Biochemist: Which surface does this antibody Fv cover on its target, an IrrE N-terminal-like domain-containing protein from the Terrabacteria group?

The target: MKIPTKIKVGAINYQVELVSYLPTEDGGQKWGECDYQTSVIKIWDKLSVEKQEQTFIHELTHAIAHEAGIDNQDEDIVNRFALVAYMVIRDFPLIETVTDEVGFYDL

The starting Fv: VH: QVQLVQSGAEVKKPGASVKVSCKASGYTFTDYHMHWVRQAPGQGLEWMGYINPDSGTTKYNEKFKGKATMTSDTSASTAYMELSSLRSDDTAVYYCARFGSSAPNYFAYWGQGTTVTVSS VL: DIVMTQSPSTLSASVGDRVTITCKASQSIWEFLAWYQQKPGKAPKLLISDADTLQSGVPSRFSGSGSGTEFTLTISSLQPDDFATYFCQQAGGNPRTFGQGTKLEIK

Folding the sequences together gives this model.
């Protein structure tokens, strides 16, 4: 699976950024982050390719829920959905994600 | 390379305080948070909190707020944890611990532990 | 607080056995789980990070799996050096919490 640099979620274009630094308050690193106000999805570039893909689907699930009007997301529900969604996409890679002509990250 | 060396065992009476030290070597002390974890005799592990040596910022597990105070001395590459108003149920081994560079959310490095015994 | 429940609490086994230790989270922690080994009088040793990532210097007979709420530590062929207490630890929520431990004993 290729991770796009942009993805349209409903009517909103989200930027997708691979970043080298995504800190937690306790001195660790987040795997990913979805900022609804700036419409940016960030993914930590030190993850393995498979974990970057899994993280992208997780953050995209957050963006989808938000754009669908779900303001109080249950993280347990989002996590469960995203894990299964990633497995479906991974197992049937014929599903093509087309965002724009800007391109994809080469992982 | 990375080493965390803690101060020696302490025997205290109820109501006293104790200050445990953790001297770090083999890395840039201000680049990593220092965490503290306790283990009561025959029990599991409990995360107590951390200090960021670069900023002095701390965060405590609610269970230990008012009991523990975490500080550091960057010139000595040493973190400290003070326990106040000691009670018998504060008897435990206290560890300092640091996240790994390749395992950045988990405790890859531990001090040898400091046994604090509170007895009447 | 996220409660981590290990099973079994005590496990008796012989050298050469395959053993499995289970850790269950009270809510989804995605893949944010570590396994530690602790011998009497010693500090814990990190074996596995992020559910399945074996730490450097840890024998390959150790493996981890799981995501969401259920996780396993497997030792494929038990060695004398493996008799110890094992703890799981979640990093998916604050405060970080540990399982109560599984003591692995000689049968």
């Amino acid at each position: 699976m290729k991770i796009p640099t942009k993805i349209k979620v409903g009517a909103i274009n989200y930027q997708v950024e691979l970043v080298s630094y995504l800190p937690t308050e306790d001195g660790g690193q987040k795997w990913g982050e979805c900022d609804y106000q700036t419409s940016v999805i960030k993914i930590w570039d030190k993850l393995s390719v498979e974990k970057q893909e899994q993280t992208f689907i997780h953050e995209l699930t957050h963006a989808i829920a938000h754009e669908a009007g779900i303001d109080n997301q249950d993280e347990d529900i989002v996590n469960r959905f995203a894990l299964v969604a990633y497995m479906v996409i991974r197992d049937f890679p014929l599903i093509e994600t087309v965002t724009d002509e800007v391109g994809f990250y080469d992982l | 390379q990375v080493q965390l060396v803690q101060s020696g065992a302490e025997v205290k009476k109820p109501g006293a305080s104790v200050k445990v030290s953790c001297k770090a070597s083999g890395y840039t002390f201000t680049d990593y948070h220092m965490h503290w974890v306790r283990q009561a005799p025959g029990q599991g592990l409990e995360w107590m909190g951390y200090i960021n040596p670069d900023s002095g910022t701390t965060k405590y597990n609610e269970k230990f707020k008012g009991k523990a105070t975490m500080t550091s001395d960057t010139s000595a590459s040493t973190a400290y944890m003070e326990l106040s108003s000691l009670r018998s149920d504060d008897t435990a081994v206290y560890y300092c611990a640091r996240f790994g560079s390749s395992a950045p959310n988990y405790f890859a490095y531990w001090g040898q532990g400091t046994t604090v015994t509170v007895s009447s | 607080d996220i409660v981590m429940t290990q099973s079994p609490s005590t496990l008796s086994a012989s050298v050469g056995d395959r053993v499995t230790i289970t850790c269950k989270a009270s809510q989804s922690i995605w893949e944010f789980l570590a396994w530690y080994q602790q011998k009497p009088g010693k500090a814990p040793k990190l074996l596995i990070s992020d559910a399945d990532t074996l730490q450097s210097g840890v024998p390959s007979r150790f493996s981890g799996s799981g995501s969401g709420t259920e996780f396993t530590l497997t030792i494929s062929s038990l060695q004398p050096d493996d008799f110890a207490t094992y703890f799981c630890q979640q990093a998916g929520g604050n405060p970080r919490t540990f399982g109560q431990g599984t003591k692995l004993e000689i049968k």

Structural biologist: The heavy chain covers a target loop from Glu25 to Gln29, while the light chain covers target Trp31 and the neighboring helices. Numbering is sequential along each chain. All structures and binding outcomes here are computed predictions, not measurements.

Biochemist: The first step pairs light W30F and F32D. Both original rings touch target Trp31, and light Trp30 also reaches target Gln54, His58, Asn79 and Leu83. Is this a stronger or a weaker candidate?

Structural biologist: Far weaker, the prediction suggests, with no reliable placement. Shrinking one ring and swapping the other for a charge probably removes nonpolar packing, though their effects can't be separated.

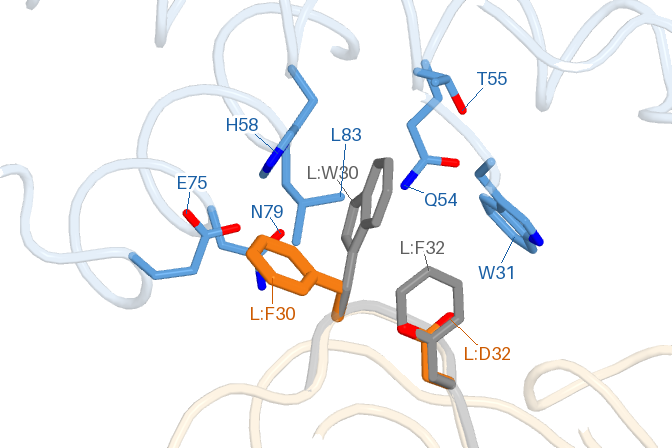
Light W30F and F32D overlaid on the earlier pose near target Trp31, His58 and Leu83, with old side chains gray, new ones orange and target residues blue. The close-ups each come from a single predicted structure, whose polar contacts are dashed; some don't hold up in repeat predictions, and the text doesn't count them.

Biochemist: Heavy Tyr50 lies against target Glu25 and Asp26, hydrogen-bonding to the Glu25 backbone. Does Y50L raise binding?

Structural biologist: It doesn't; it lowers predicted binding sharply, leaving the pose uncertain. Leucine may lack the reach and flat face to support this loop.

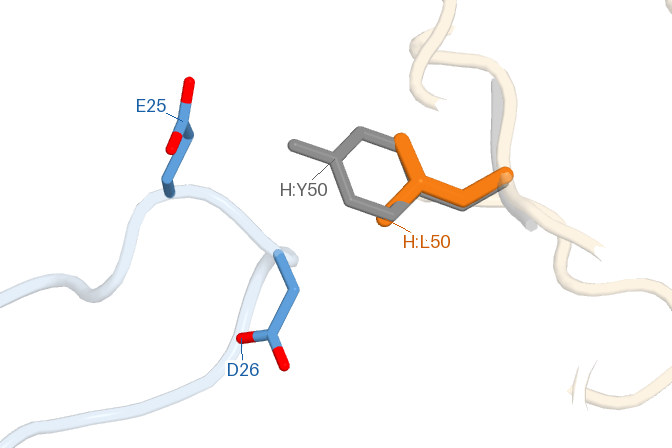
Heavy Y50L overlaid on the earlier pose beside target Glu25 and Asp26.

Biochemist: Light Phe32 rests on target Trp31. How does affinity change with F32K?

Structural biologist: Predicted affinity holds steady, so the starting design remains the incumbent, our best so far. Lysine still meets Trp31, presumably through its methylenes. Light Glu31 loses that contact, while light Gln27 reaches target Asp76 and the light Ser28 backbone bonds to target Asn79.

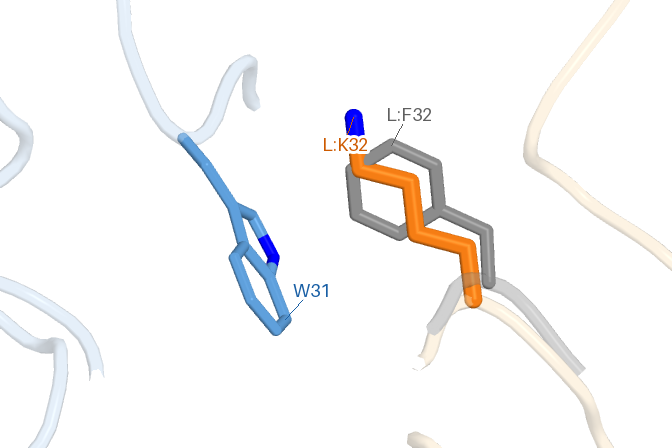
Light F32K beside target Trp31.

Biochemist: Back to heavy Tyr50, on target Glu25 and Asp26. Any binding penalty from Y50F?

Structural biologist: None predicted, and no bonus either, so tyrosine stays. Phenylalanine loses the hydrogen bond but touches both residues, and light Gln27 again reaches target Asp76. Given the leucine result, the ring seems to matter more than the hydroxyl.

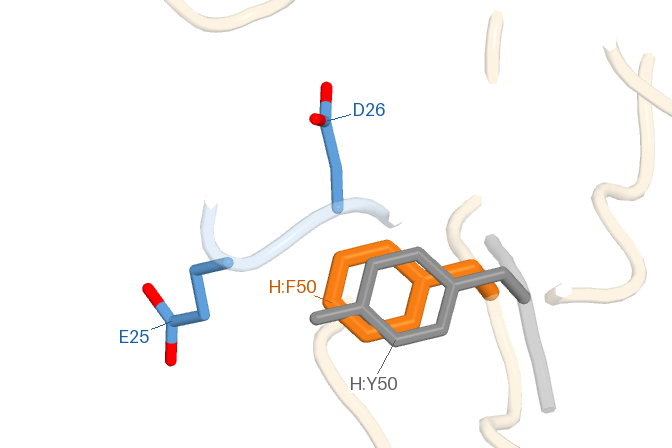
Heavy Y50F beside target Glu25 and Asp26.

Biochemist: Heavy His33 bonds to the backbone of target Glu25 and Gly27 and sits against Asp26 and Gly27. Is H33S likely to hurt?

Structural biologist: Yes, it is expected to hurt badly, and no dependable pose emerges. Serine is probably too short to fill histidine's place along the loop.

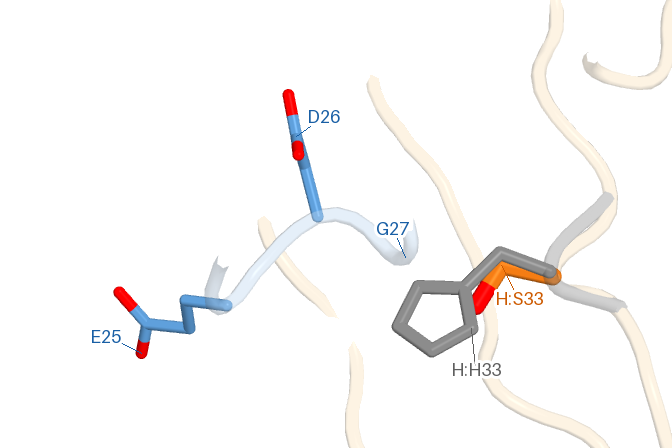
Heavy H33S overlaid on the earlier pose near target Glu25, Asp26 and Gly27.

Biochemist: I wonder whether light F32Y, adding a hydroxyl to the ring against target Trp31, makes a weaker binder.

Structural biologist: Yes, weaker as modelled. Burying that hydroxyl without a partner could be costly, but the placement is too uncertain to tell.

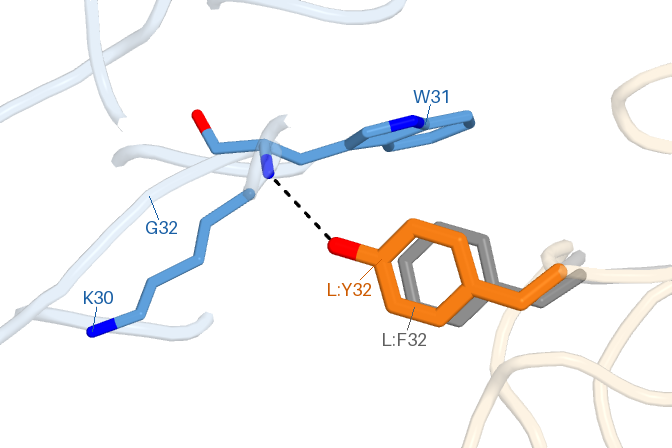
Light F32Y beside target Lys30, Trp31 and Gly32.

Biochemist: Heavy His35 bonds to the target Asp26 backbone, and light Trp30 nestles between target Trp31 and the helices. Would heavy H35K with light W30E be stronger or weaker?

Structural biologist: Much weaker in the prediction, with no trustworthy pose. Either mutation could be responsible: lysine may miss the backbone bond, and glutamate puts a charge where a broad ring sat.

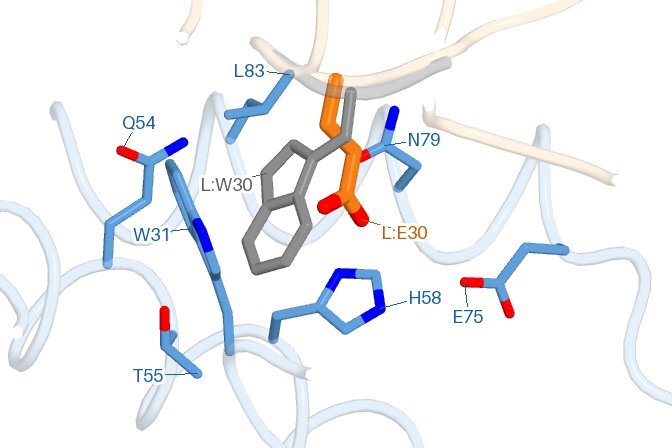
Light W30E overlaid on the earlier pose near target Trp31, His58 and Leu83.

Biochemist: Heavy His33 holds target Glu25 through Gly27, and light Glu31 touches target Trp31. Does heavy H33Y with light E31L raise binding?

Structural biologist: It does, by prediction, and this becomes the incumbent. Tyrosine keeps the packing and the Glu25 backbone bond, losing the bond to Gly27. Leucine still touches Trp31. A larger ring on the loop or a greasier neighbor for tryptophan could help, but neither mutation is isolated.

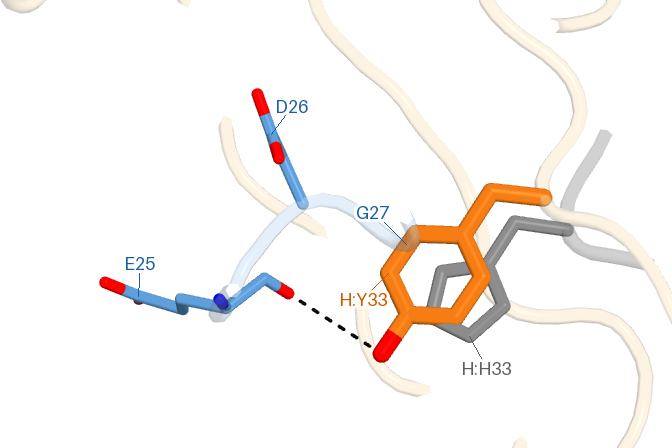
Heavy H33Y beside target Glu25, Asp26 and Gly27.

Biochemist: Heavy Tyr33 now bonds to target Glu25 and covers Asp26 and Gly27. What does Y33S do to affinity?

Structural biologist: Predicted affinity falls. Serine touches only Asp26, bonding to its backbone, while heavy His35 and Tyr50 gain packing against target Asp26 and Glu25, respectively. That apparently can't replace a ring spanning the loop.

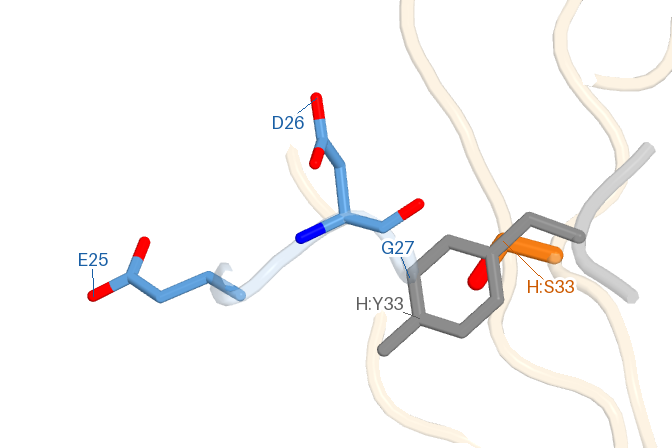
Heavy Y33S beside target Glu25, Asp26 and Gly27.

Biochemist: Light Asp50 also borders target Trp31. Any penalty from D50F?

Structural biologist: Yes, a large predicted penalty, and the docking becomes unreliable. Phenylalanine may crowd the site, or the aspartate's charge may suit nearby target Lys51.

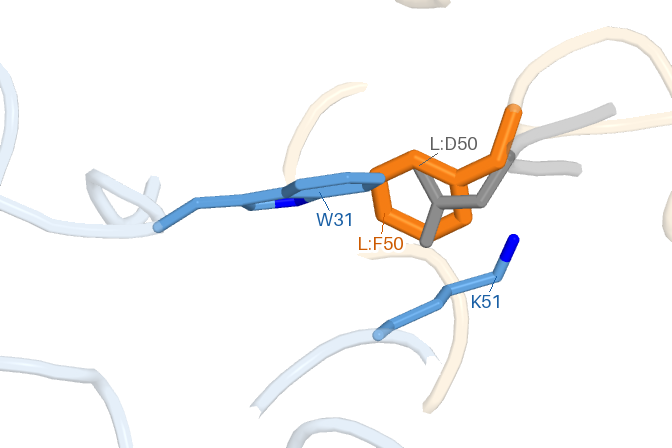
Light D50F beside target Trp31 and Lys51.

Biochemist: Heavy Tyr33 and Phe99 both cover target Asp26 and Gly27, with the phenylalanine extending to Gly28. Are Y33L and F99L together likely to hurt?

Structural biologist: Yes, severely, according to the prediction, which settles on no convincing pose. Glycines leave the backbone exposed, and flat rings probably fit it better than branched leucines. Each mutation's share is unknown.

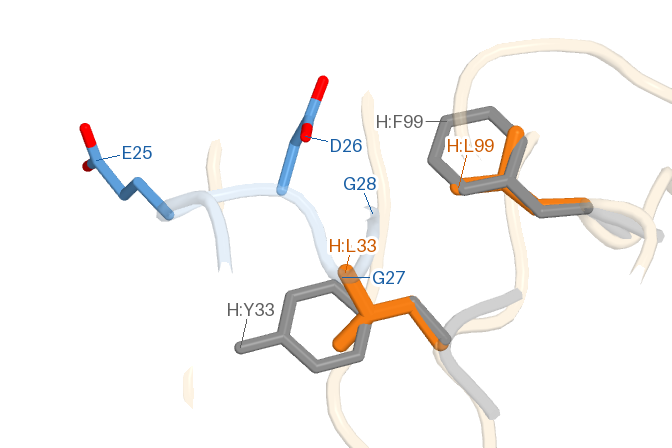
Heavy Y33L and F99L overlaid on the earlier pose along target Glu25 through Gly28.

Biochemist: Light Ser28 touches target Asp76 and Asn79, bonding to both through its own backbone. Does S28D make a weaker binder?

Structural biologist: Yes, it is predicted to be weaker. Aspartate keeps the packing but loses those bonds, and its negative charge sits near Asp76, which likely repels it.

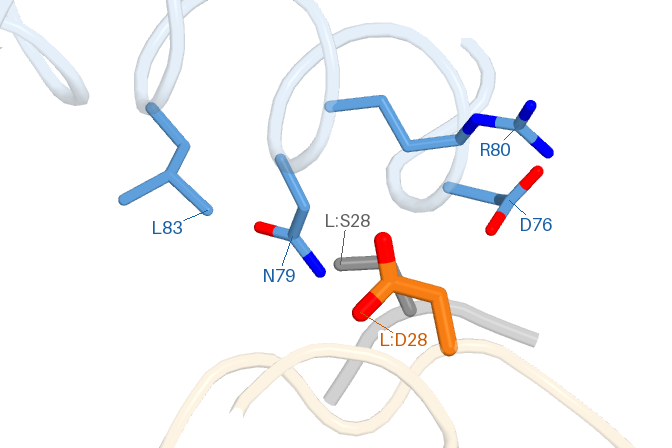
Light S28D beside target Asp76, Asn79, Arg80 and Leu83.

Biochemist: Take that serine on target Asp76 and Asn79 again, plus light Asp50 on target Trp31. Is light S28N with D50P a stronger or weaker candidate?

Structural biologist: Far weaker, it seems from the computation, and its contacts can't be trusted. Proline might distort its loop while removing the charge, or asparagine might fit poorly against the helix.

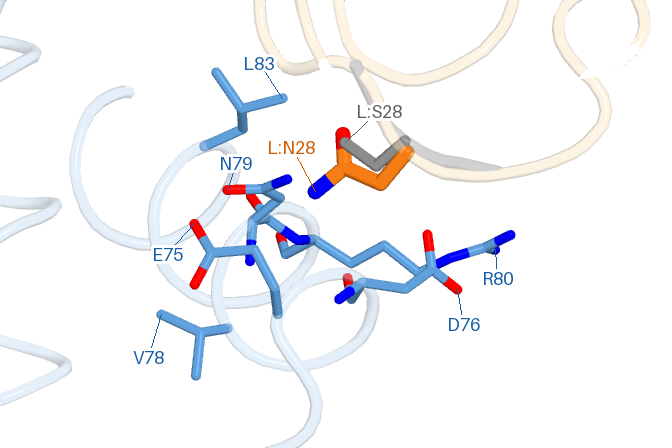
Light S28N overlaid on the earlier pose near target Asp76 and Asn79.

Biochemist: Light Phe32 still leans on target Trp31. Tell me whether F32L raises binding.

Structural biologist: It does in the model, and joins the incumbent. Leucine keeps the Trp31 contact, while light Trp30 trades a contact with target Thr55 for one with Ala82. A compact nonpolar neighbor may let that tryptophan settle better.

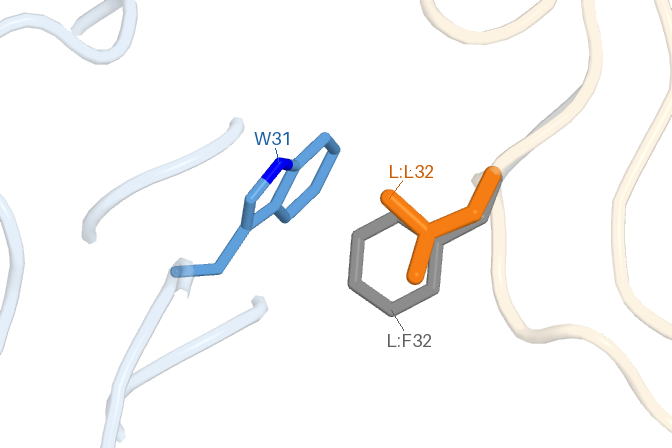
Light F32L beside target Trp31.

Biochemist: Light Ile29 only grazes target Asn79. How does affinity respond to I29V?

Structural biologist: Predicted affinity rises, and the incumbent takes valine. It too just brushes Asn79, so the contacts don't explain the gain.

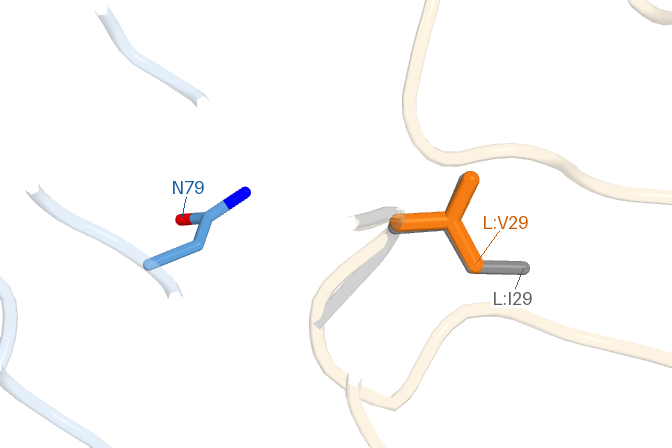
Light I29V beside target Asn79.

Biochemist: Light Leu32 now sits against target Trp31. Any penalty from L32R?

Structural biologist: Yes, a steep one in predicted binding, although arginine still touches Trp31. Lysine matched phenylalanine earlier, so charge alone is an unlikely explanation. The bulky guanidinium group may be harder to accommodate.

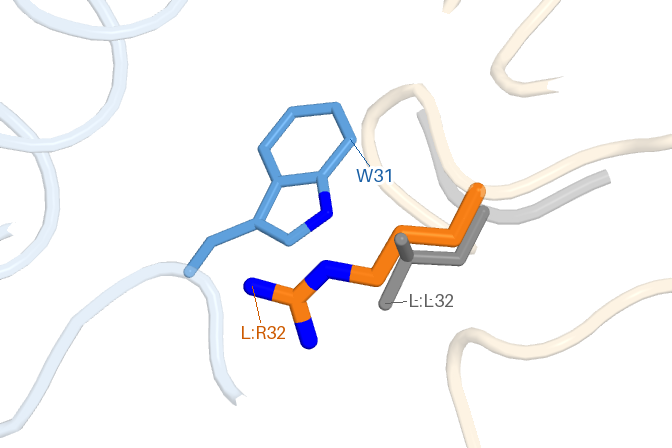
Light L32R beside target Trp31.

Biochemist: Which design comes out best overall?

Structural biologist: The one carrying heavy H33Y and light I29V, E31L and F32L. Its predicted binding is far better than the starting design's, with moderate confidence in the interface.

Its sequence: VH: QVQLVQSGAEVKKPGASVKVSCKASGYTFTDYYMHWVRQAPGQGLEWMGYINPDSGTTKYNEKFKGKATMTSDTSASTAYMELSSLRSDDTAVYYCARFGSSAPNYFAYWGQGTTVTVSS VL: DIVMTQSPSTLSASVGDRVTITCKASQSVWLLLAWYQQKPGKAPKLLISDADTLQSGVPSRFSGSGSGTEFTLTISSLQPDDFATYFCQQAGGNPRTFGQGTKLEIK

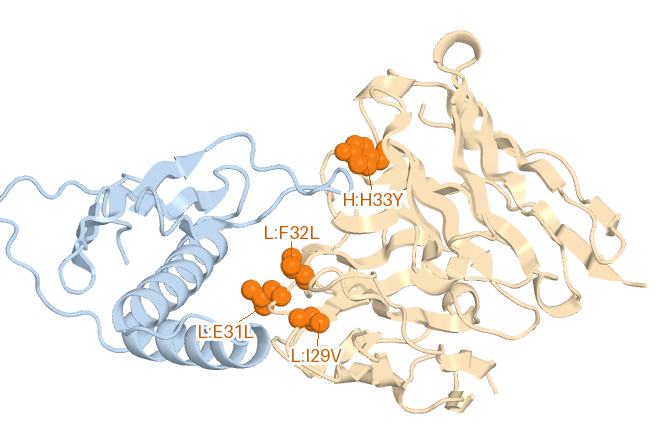
The final complex, with the target pale blue, the binder pale orange and side chains that differ from the start as orange spheres.

Biochemist: So what does this target want from a binder?

Structural biologist: Along the target loop from Glu25 to Gly28, the predictions favor rings: tyrosine at heavy 33, tyrosine or phenylalanine at heavy 50, and probably phenylalanine at heavy 99. Around target Trp31 they favor leucine at light 32, with valine nearby at light 29. Light Trp30 and Leu31 and heavy His35 also look useful, though their evidence comes from paired mutations.

The modelled salt bridges join heavy Lys59 to target Glu25, light Arg96 to target Asp26, and light Asp52 to target Lys51, but no step tests them.

The predictions favor keeping light Ser28 and Asp50. They argue against serine at heavy 33, leucine at heavy 50, an acid at light 28, phenylalanine at light 50, and tyrosine or arginine at light 32.